Target, a glutaredoxin family protein from Paraburkholderia: MQTRTKPPRLVLYGRAWCHLCDDMHAALAPLAAAAGAQIEVIDVDSDPAFQALYDELVPVLLGDGVELCHYHLDEARVRAALGLGV

Starting binder, a nanobody (VHH): EVQLVESGGGLVQPGGSLRLSCTASGMDFGYAPMGWYRQAPGNQRELAATINSSGRIYYADSVKGRFTISRDKNTVYLQMNSLKPEDTAVYYCHLLFLDESGRPVSYWGQGTQVTVSS

Computed backbone of the complex, before any changes:
């Protein structure tokens, strides 16, 4: 078994009434659970800087500040970021 | 303690250039968007430019092509070229941090005056 000292910090930028956002969150949840990582969901409408950066990209997923994917989950990149095997 | 230290403001002639810098200290802010808001007398504070940890950038239409934002970890820079009188404002460094509960928290510098006048 492998133990990690610190799982990546997962931040999912999205908004209410967003099917792609709901779909990405649902697909991400089991991967995050397998890696012991928590998902921080941020409403892009909560701050003008989030809107300015992400409004046209939601959902956007970052791991430790590195953009992993937007619109649709990239499972391979997410698995690599979380240290999950193939 | 979070501290934002700004520098680079001043008085310049129209067409001139200034470079602002801001360093955030107190924690590792590598994930957080950083940027610059500005506020002219009698106006609302407005977002001028912001940059995230992956290098995504936003510019307000009023500064696009004249201002360049860049970042080195906890330090953000704003290169302001071809300055106009309407760029006269107090410029505030802004750090948008996610706390331990995932809630966004804004941190602001004290502001630096930029004055563009002949």
């Amino acid at each position: 078994m492998q133990t990690r000292t610190k799982p990546p910090r997962l931040v999912l930028y999205g908004r209410a009434w967003c099917h792609l956002c709901d779909d990405m969150h649902a697909a991400l949840a089991p991967l995050a659970a397998a890696a012991g990582a928590q998902i921080e969901v941020i409403d892009v409408d909560s701050d003008p800087a989030f809107q300015a950066l992400y409004d046209e990209l939601v959902p956007v997923l970052l791991g430790d500040g590195v953009e992993l994917c937007h619109y649709h989950l990239d499972e391979a990149r997410v698995r690599a970021a979380l240290g999950l095997g193939v | 303690e979070v501290q934002l230290v700004e520098s680079g403001g001043g008085l310049v002639q129209p067409g001139g250039s200034l470079r602002l810098s801001c360093t955030a200290s107190g924690m590792d802010f590598g994930y957080a968007p950083m940027g610059w808001y500005r506020q002219a007398p009698g106006n609302q504070r407005e977002l001028a430019a912001t940059i995230n940890s992956s290098g995504r950038i936003y510019y307000a239409d009023s500064v696009k092509g004249r201002f360049t934002i860049s970042r080195d970890k906890n330090t953000v820079y704003l290169q302001m070229n071809s300055l106009k009188p309407e760029d006269t404002a107090v410029y505030y460094c802004h750090l948008l941090f996610l706390d331990e509960s995932g809630r966004p928290v804004s941190y602001w510098g004290q502001g630096t005056q930029v004055t563009v006048s002949s």

Residues are numbered sequentially along each chain, without an antibody numbering scheme. Every structure here, and every gain, loss or tie in binding, is a computed estimate rather than a measurement.

The site includes a helical stretch of the target bearing F50, A52, L53 and Y54, and strand residues such as Y13 and I42. Charged residues, including R9, D47, D64 and E67, lie around this largely nonpolar surface. The nanobody starts with CDR1 against target R9, D64 and L53, CDR2 spanning the helix, G65 and E67, and CDR3 reaching R9, I42, D47 and F50.

## Design 1: Y31K

Binder Y31, in CDR1, rests against target R9 and D64. The Y31K variant is predicted to lose a great deal of affinity, so the starting design stays. No reliable pose emerges, leaving no contacts to explain why lysine fares badly in this background.

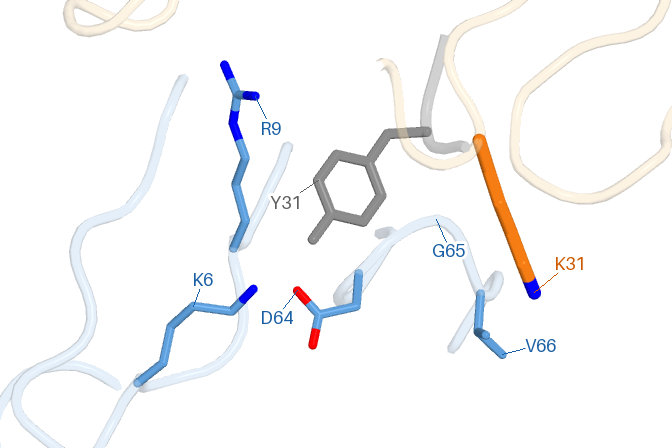
Y31K laid onto the earlier design's pose near target R9, D64 and G65, with the old side chain gray, the new one orange and target residues blue. In every panel, a dashed line is a polar contact in that particular model; a bond that most other predictions lack is treated as absent in the text.

## Design 2: D99Y

Binder D99, in CDR3, hydrogen bonds through its backbone to target R9. In the predictions, D99Y far outperforms the starting design and is carried forward.

The backbone bond persists. Binder Y31 gains contact with target G65, and binder L98 trades target V11 for F50. The tyrosine makes no new contact itself, so the benefit may come from how the loops settle.

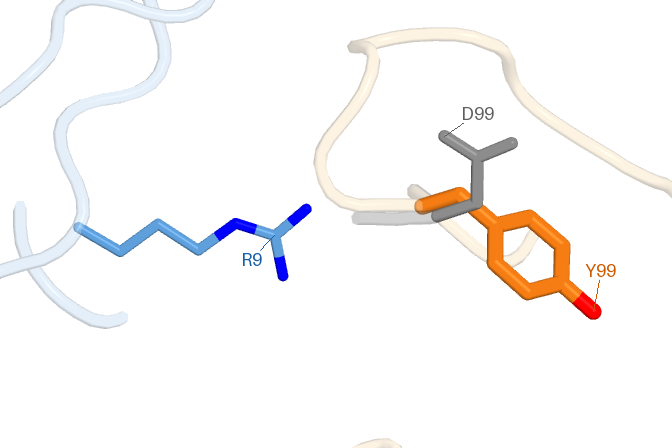
D99Y beside target R9.

## Design 3: Y31F/P33A/L96F

Binder Y31 now touches target R9, D64 and G65 and hydrogen bonds to D64. Binder P33 lies on target L53, and binder L96 on D47 and F50. The combination is computed to be strongly destabilizing for binding and is dropped.

F31 keeps only its packing on target D64, lacking the hydroxyl for a hydrogen bond. A33 hardly reaches L53, while F96 keeps the leucine's partners. The CDR1 losses are plausible causes, but no mutation is isolated.

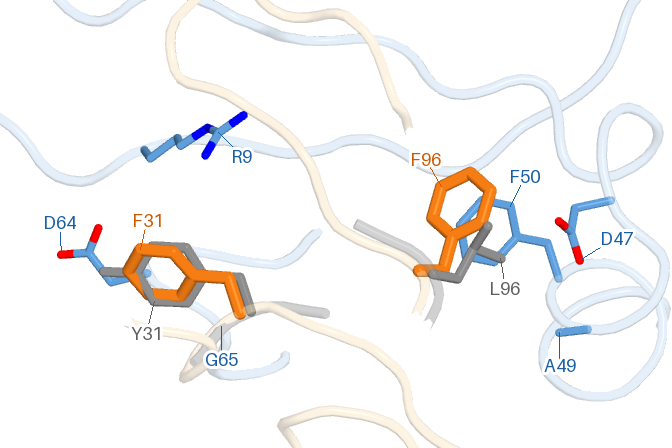
L96F and Y31F with target R9, D47, F50 and D64.

## Design 4: P33I/L98I

Binder P33 contacts target L53, while binder L98 sits on F50 and bonds through its backbone to R9. With P33I/L98I, binding is likely to be better, and this becomes the best design so far.

I33 covers target F50 as well as L53. I98 keeps the backbone bond and packs against target R9, Y13, I42 and F50. The branched side chains probably fill this nonpolar surface more fully, though the credit cannot be divided.

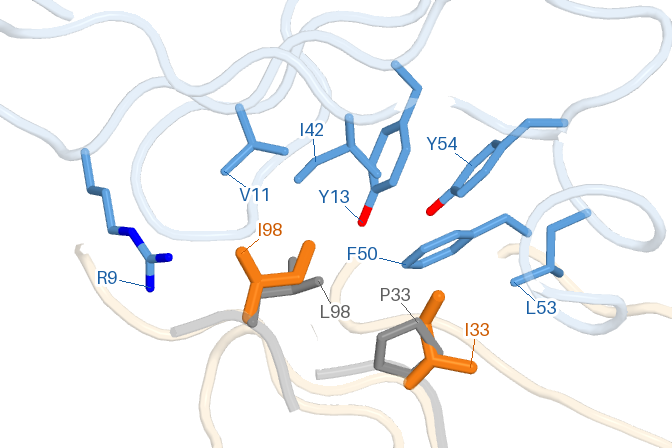
L98I and P33I among target Y13, I42, F50 and L53.

## Design 5: N52L/I57F/G102Y

Binder N52 hydrogen bonds to target Y54, binder I57 grazes L53, and binder G102 makes a backbone bond to E40. This variant is expected to lose much of its affinity and is set aside.

It has no dependable pose. Leucine cannot make asparagine's side-chain hydrogen bond, and replacing glycine may strain CDR3, but both explanations are conjecture.

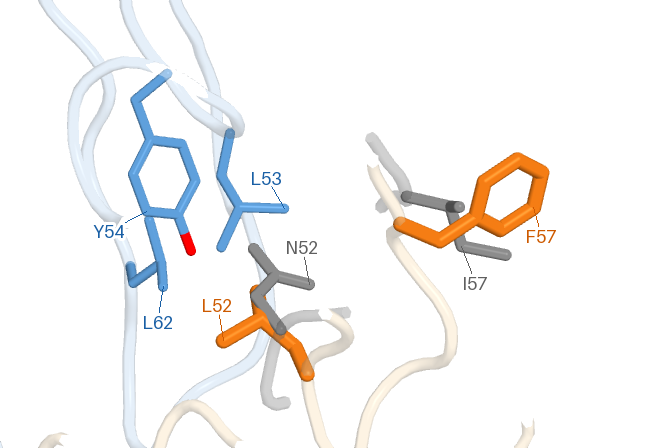
N52L and I57F near target L53, Y54 and L62.

## Design 6: Y58I

Binder Y58, in CDR2, lies against A52 on the target helix. Y58I is predicted to underperform the best design so far, so tyrosine stays.

I58 touches target A52 and L53, and binder N52 also gains contact with L53. These additions do not explain the decline, though tyrosine's flat ring may simply fit the helix better.

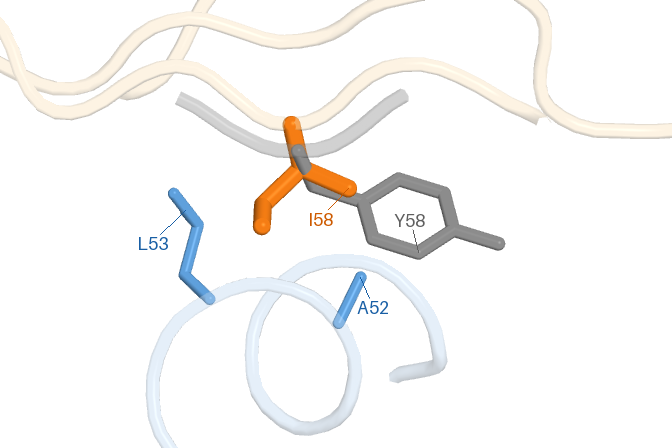
Y58I beside target A52 and L53.

## Design 7: Y31K/L96I/S101G

Binder Y31 contacts target R9, D64 and G65, with a hydrogen bond to D64. Binder L96 rests on target D47 and F50, and binder S101 only brushes E40. The set is modelled as stabilizing for binding, and all three mutations are carried forward.

K31 forms a salt bridge with target D64. I96 and G101 keep their predecessors' contacts, while binder I98 loses F50. The charge pair is an appealing explanation, yet Y31K alone fared very badly in design 1. Its value apparently depends on the mutations made alongside it or in between.

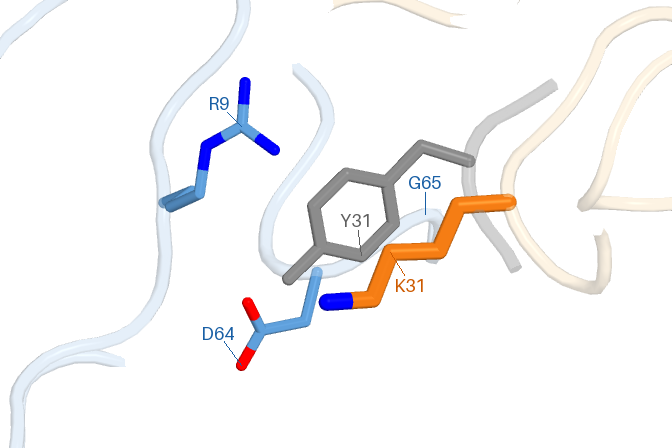
Y31K with target R9, D64 and G65.

## Design 8: S54G/Y58A/P104D

Binder S54 hydrogen bonds to the target backbone at G65 and E67. Binder Y58 meets target A52, and binder P104 meets F50. If these mutations are made, binding is likely to be poorer, so none is kept.

G54 loses the hydrogen bonds, and neighboring S53 stops packing on target G65. A58 touches target A52 and L53, while D104 puts a charge against the nonpolar F50. Any of these could contribute.

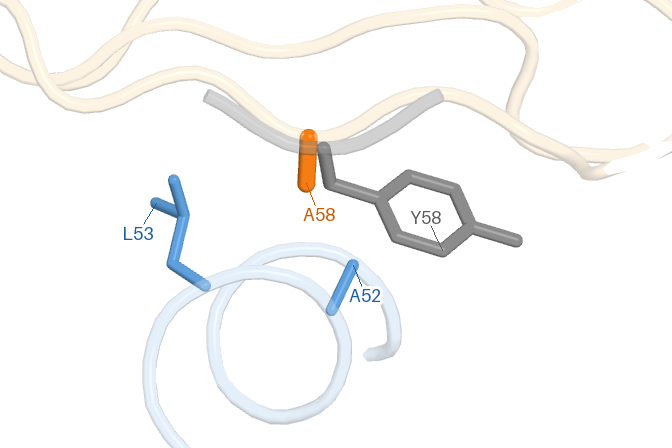
Y58A beside target A52 and L53.

## Design 9: S54L

Here binder S54, with its bonds to the backbone of target G65 and E67, changes alone. The S54L variant is predicted to suffer a large loss of affinity and is discarded.

Leucine packs along target G65, V66 and E67 but cannot replace the hydrogen bonds. Binder R56 also loses its salt bridge to E67 and gains contacts with L53. This stretch of target backbone seems to need a small hydroxyl-bearing partner.

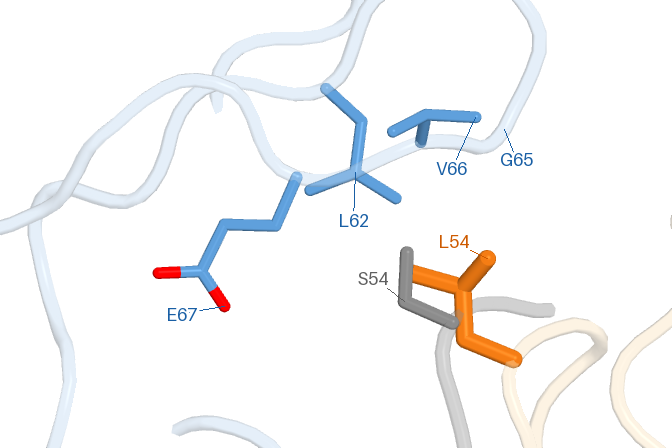
S54L alongside target G65, V66 and E67.

## Design 10: S53Y/Y58W

Binder S53 packs on target G65 and hydrogen bonds to its backbone, while binder Y58 contacts A52. The pair is computed to underperform the best design so far, which stands.

Y53 touches target G65 and V66 without the hydrogen bond, and W58 stays on A52. Binder K31 loses its salt bridge, and binder I98 leaves target Y13. The added bulk may shift the nanobody enough to disturb other loops.

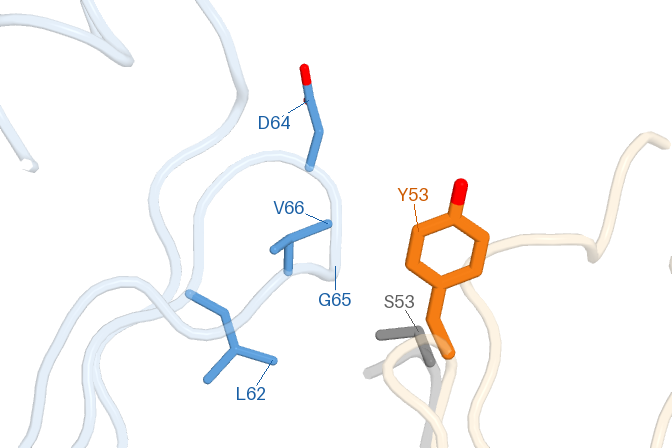
S53Y near target D64, G65 and V66.

## Design 11: I57L

Binder I57 makes only glancing contact with target L53. I57L is predicted to be about neutral for binding, and isoleucine is retained. Leucine is just as marginal at the interface, which probably explains why swapping these similar side chains matters little.

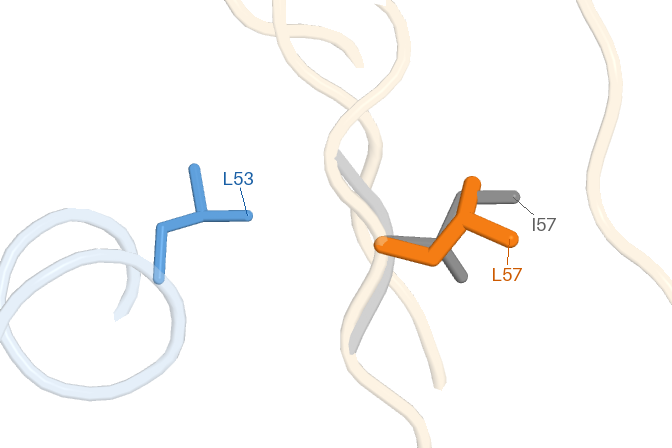
I57L near target L53.

## Design 12: S53A

Binder S53 sits against target G65 and bonds to its backbone. With S53A, binding is likely to be poorer, so serine stays.

Alanine keeps the packing but loses the hydrogen bond, and binder I98 trades target Y13 for V11. Since the mutation removes only a hydroxyl, that bond probably matters, which also fits design 10.

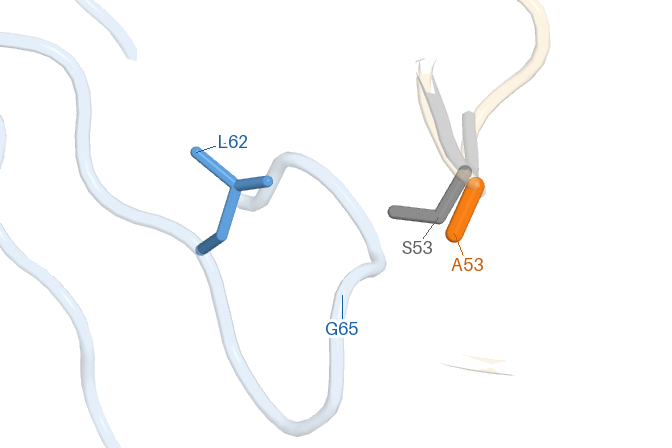
S53A with target L62 and G65.

## Design 13: R56N

Binder R56 lies against target L57 and forms a salt bridge with E67. The R56N variant is expected to lose affinity and is not kept.

Asparagine, shorter and uncharged, scarcely reaches target L53 and E67. Arginine likely suits this spot because it offers both a long chain for packing and a positive tip for the glutamate.

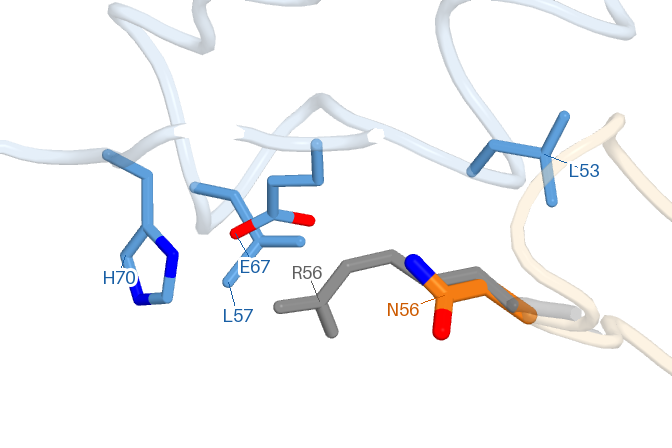
R56N among target L53, L57, E67 and H70.

## Design 14: I33V/R56N/G101W

Binder I33 covers target F50 and L53, binder R56 engages L57 and E67, and binder G101 skims E40. This set falls far short of the best design so far in predicted binding and is dropped.

V33 no longer reaches target F50, N56 again loses the salt bridge, and W101 remains peripheral. The decline exceeds that of R56N alone, suggesting a further cost from I33V, G101W or both.

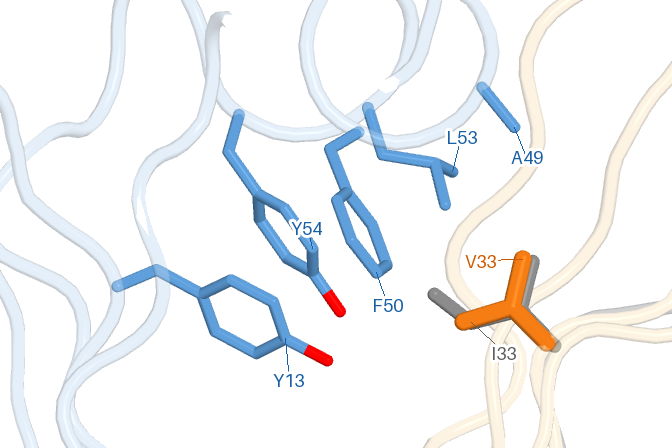
I33V near target F50, L53 and Y54.

## Design 15: N52R/S54N/P104I

Binder N52 bonds to target Y54, binder S54 bonds to the backbone of G65 and E67, and binder P104 rests on F50. The mutations are computed to be severely destabilizing for binding and are left behind.

No trustworthy pose is found. Larger side chains at positions 52 and 54 might disrupt the CDR2 hydrogen bonds, but the cause cannot be assigned.

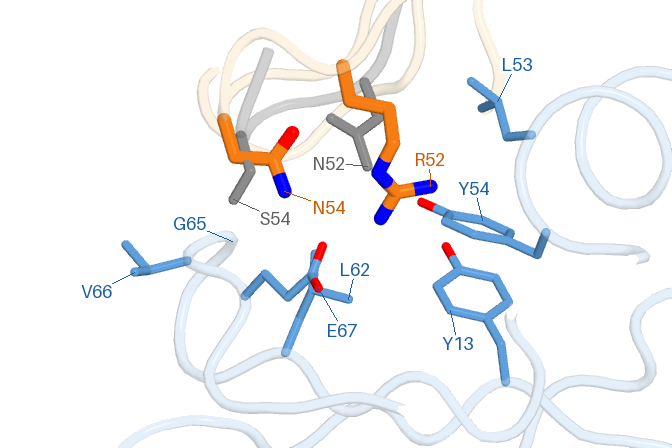
N52R and S54N laid onto the earlier design's pose near target Y54, G65 and E67.

## Design 16: I96T/G101R

Binder I96 packs against target D47 and F50, while binder G101 is barely in contact with E40. If I96T/G101R is made, binding is likely to be poorer, so the best design so far is unchanged.

T96 keeps target F50 but loses D47. R101 bonds to target E40 through its backbone, without a salt bridge. A smaller, more polar residue at 96 may cover the helix less well, though the arginine could share responsibility.

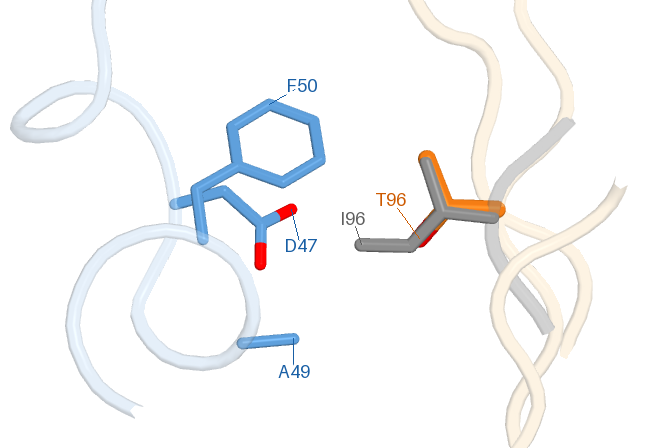
I96T with target D47, A49 and F50.

## Design 17: I57Y/I96W/P104I

Binder I57 grazes target L53, binder I96 contacts D47 and F50, and binder P104 also lies on F50. This variant is predicted to lose affinity heavily and is not adopted.

Y57 stays marginal. W96 keeps its partners and hydrogen bonds to target D47, as does binder Y37. However, I104 sits on target I42 instead of F50, and binder I98 trades Y13 for V11. Rearranged CDR3 packing may outweigh the new bonds.

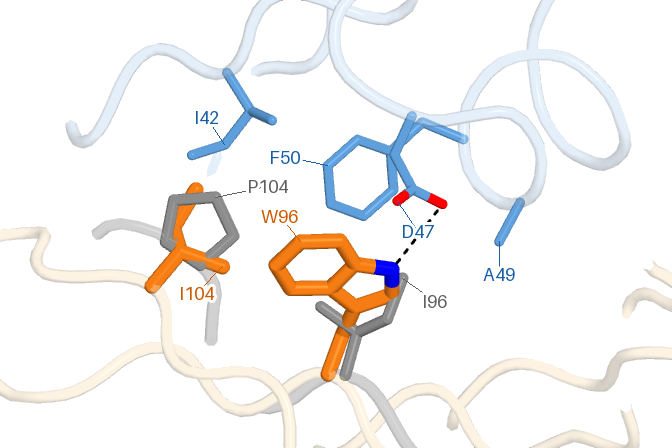
I96W and P104I among target I42, D47 and F50.

## The best design

Design 7 is the best overall, carrying Y31K/P33I/L96I/L98I/D99Y/S101G. It is predicted to bind far better than the starting nanobody, with a confidently modelled interface.

Its sequence: EVQLVESGGGLVQPGGSLRLSCTASGMDFGKAIMGWYRQAPGNQRELAATINSSGRIYYADSVKGRFTISRDKNTVYLQMNSLKPEDTAVYYCHLIFIYEGGRPVSYWGQGTQVTVSS

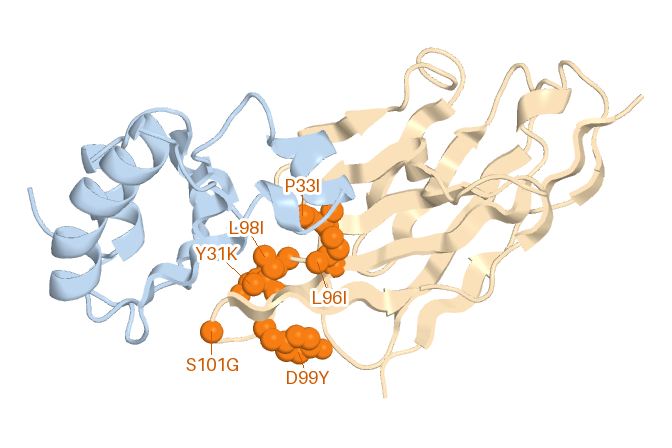
The final complex, with the target pale blue, the binder pale orange and side chains that differ from the start as orange spheres.

## What this target wants

The predictions favor medium-sized nonpolar side chains over the target's hydrophobic surface: binder I33 on F50 and L53, I96 and P104 on F50, and I98 on Y13 and I42. Designs that shrink position 33, put an aromatic or threonine at 96, or replace P104 all fare worse, though always with other mutations present.

In CDR2, the predictions favor the original residues. Binder S53 and S54 supply small hydroxyls to the target backbone at G65 and E67, R56 pairs with E67, and Y58 lies on A52. Single mutations support each choice. Binder N52, bonded to target Y54, also looks worth keeping, on less direct evidence, while position 57 tolerates leucine.

Near target R9 and D64, the predictions favor backbone bonds from binder positions 98 and 99, tyrosine over aspartate at 99, and lysine at 31 only in a suitable background. Above all, they argue against trading CDR2's hydrogen bonds and salt bridge for extra bulk or packing.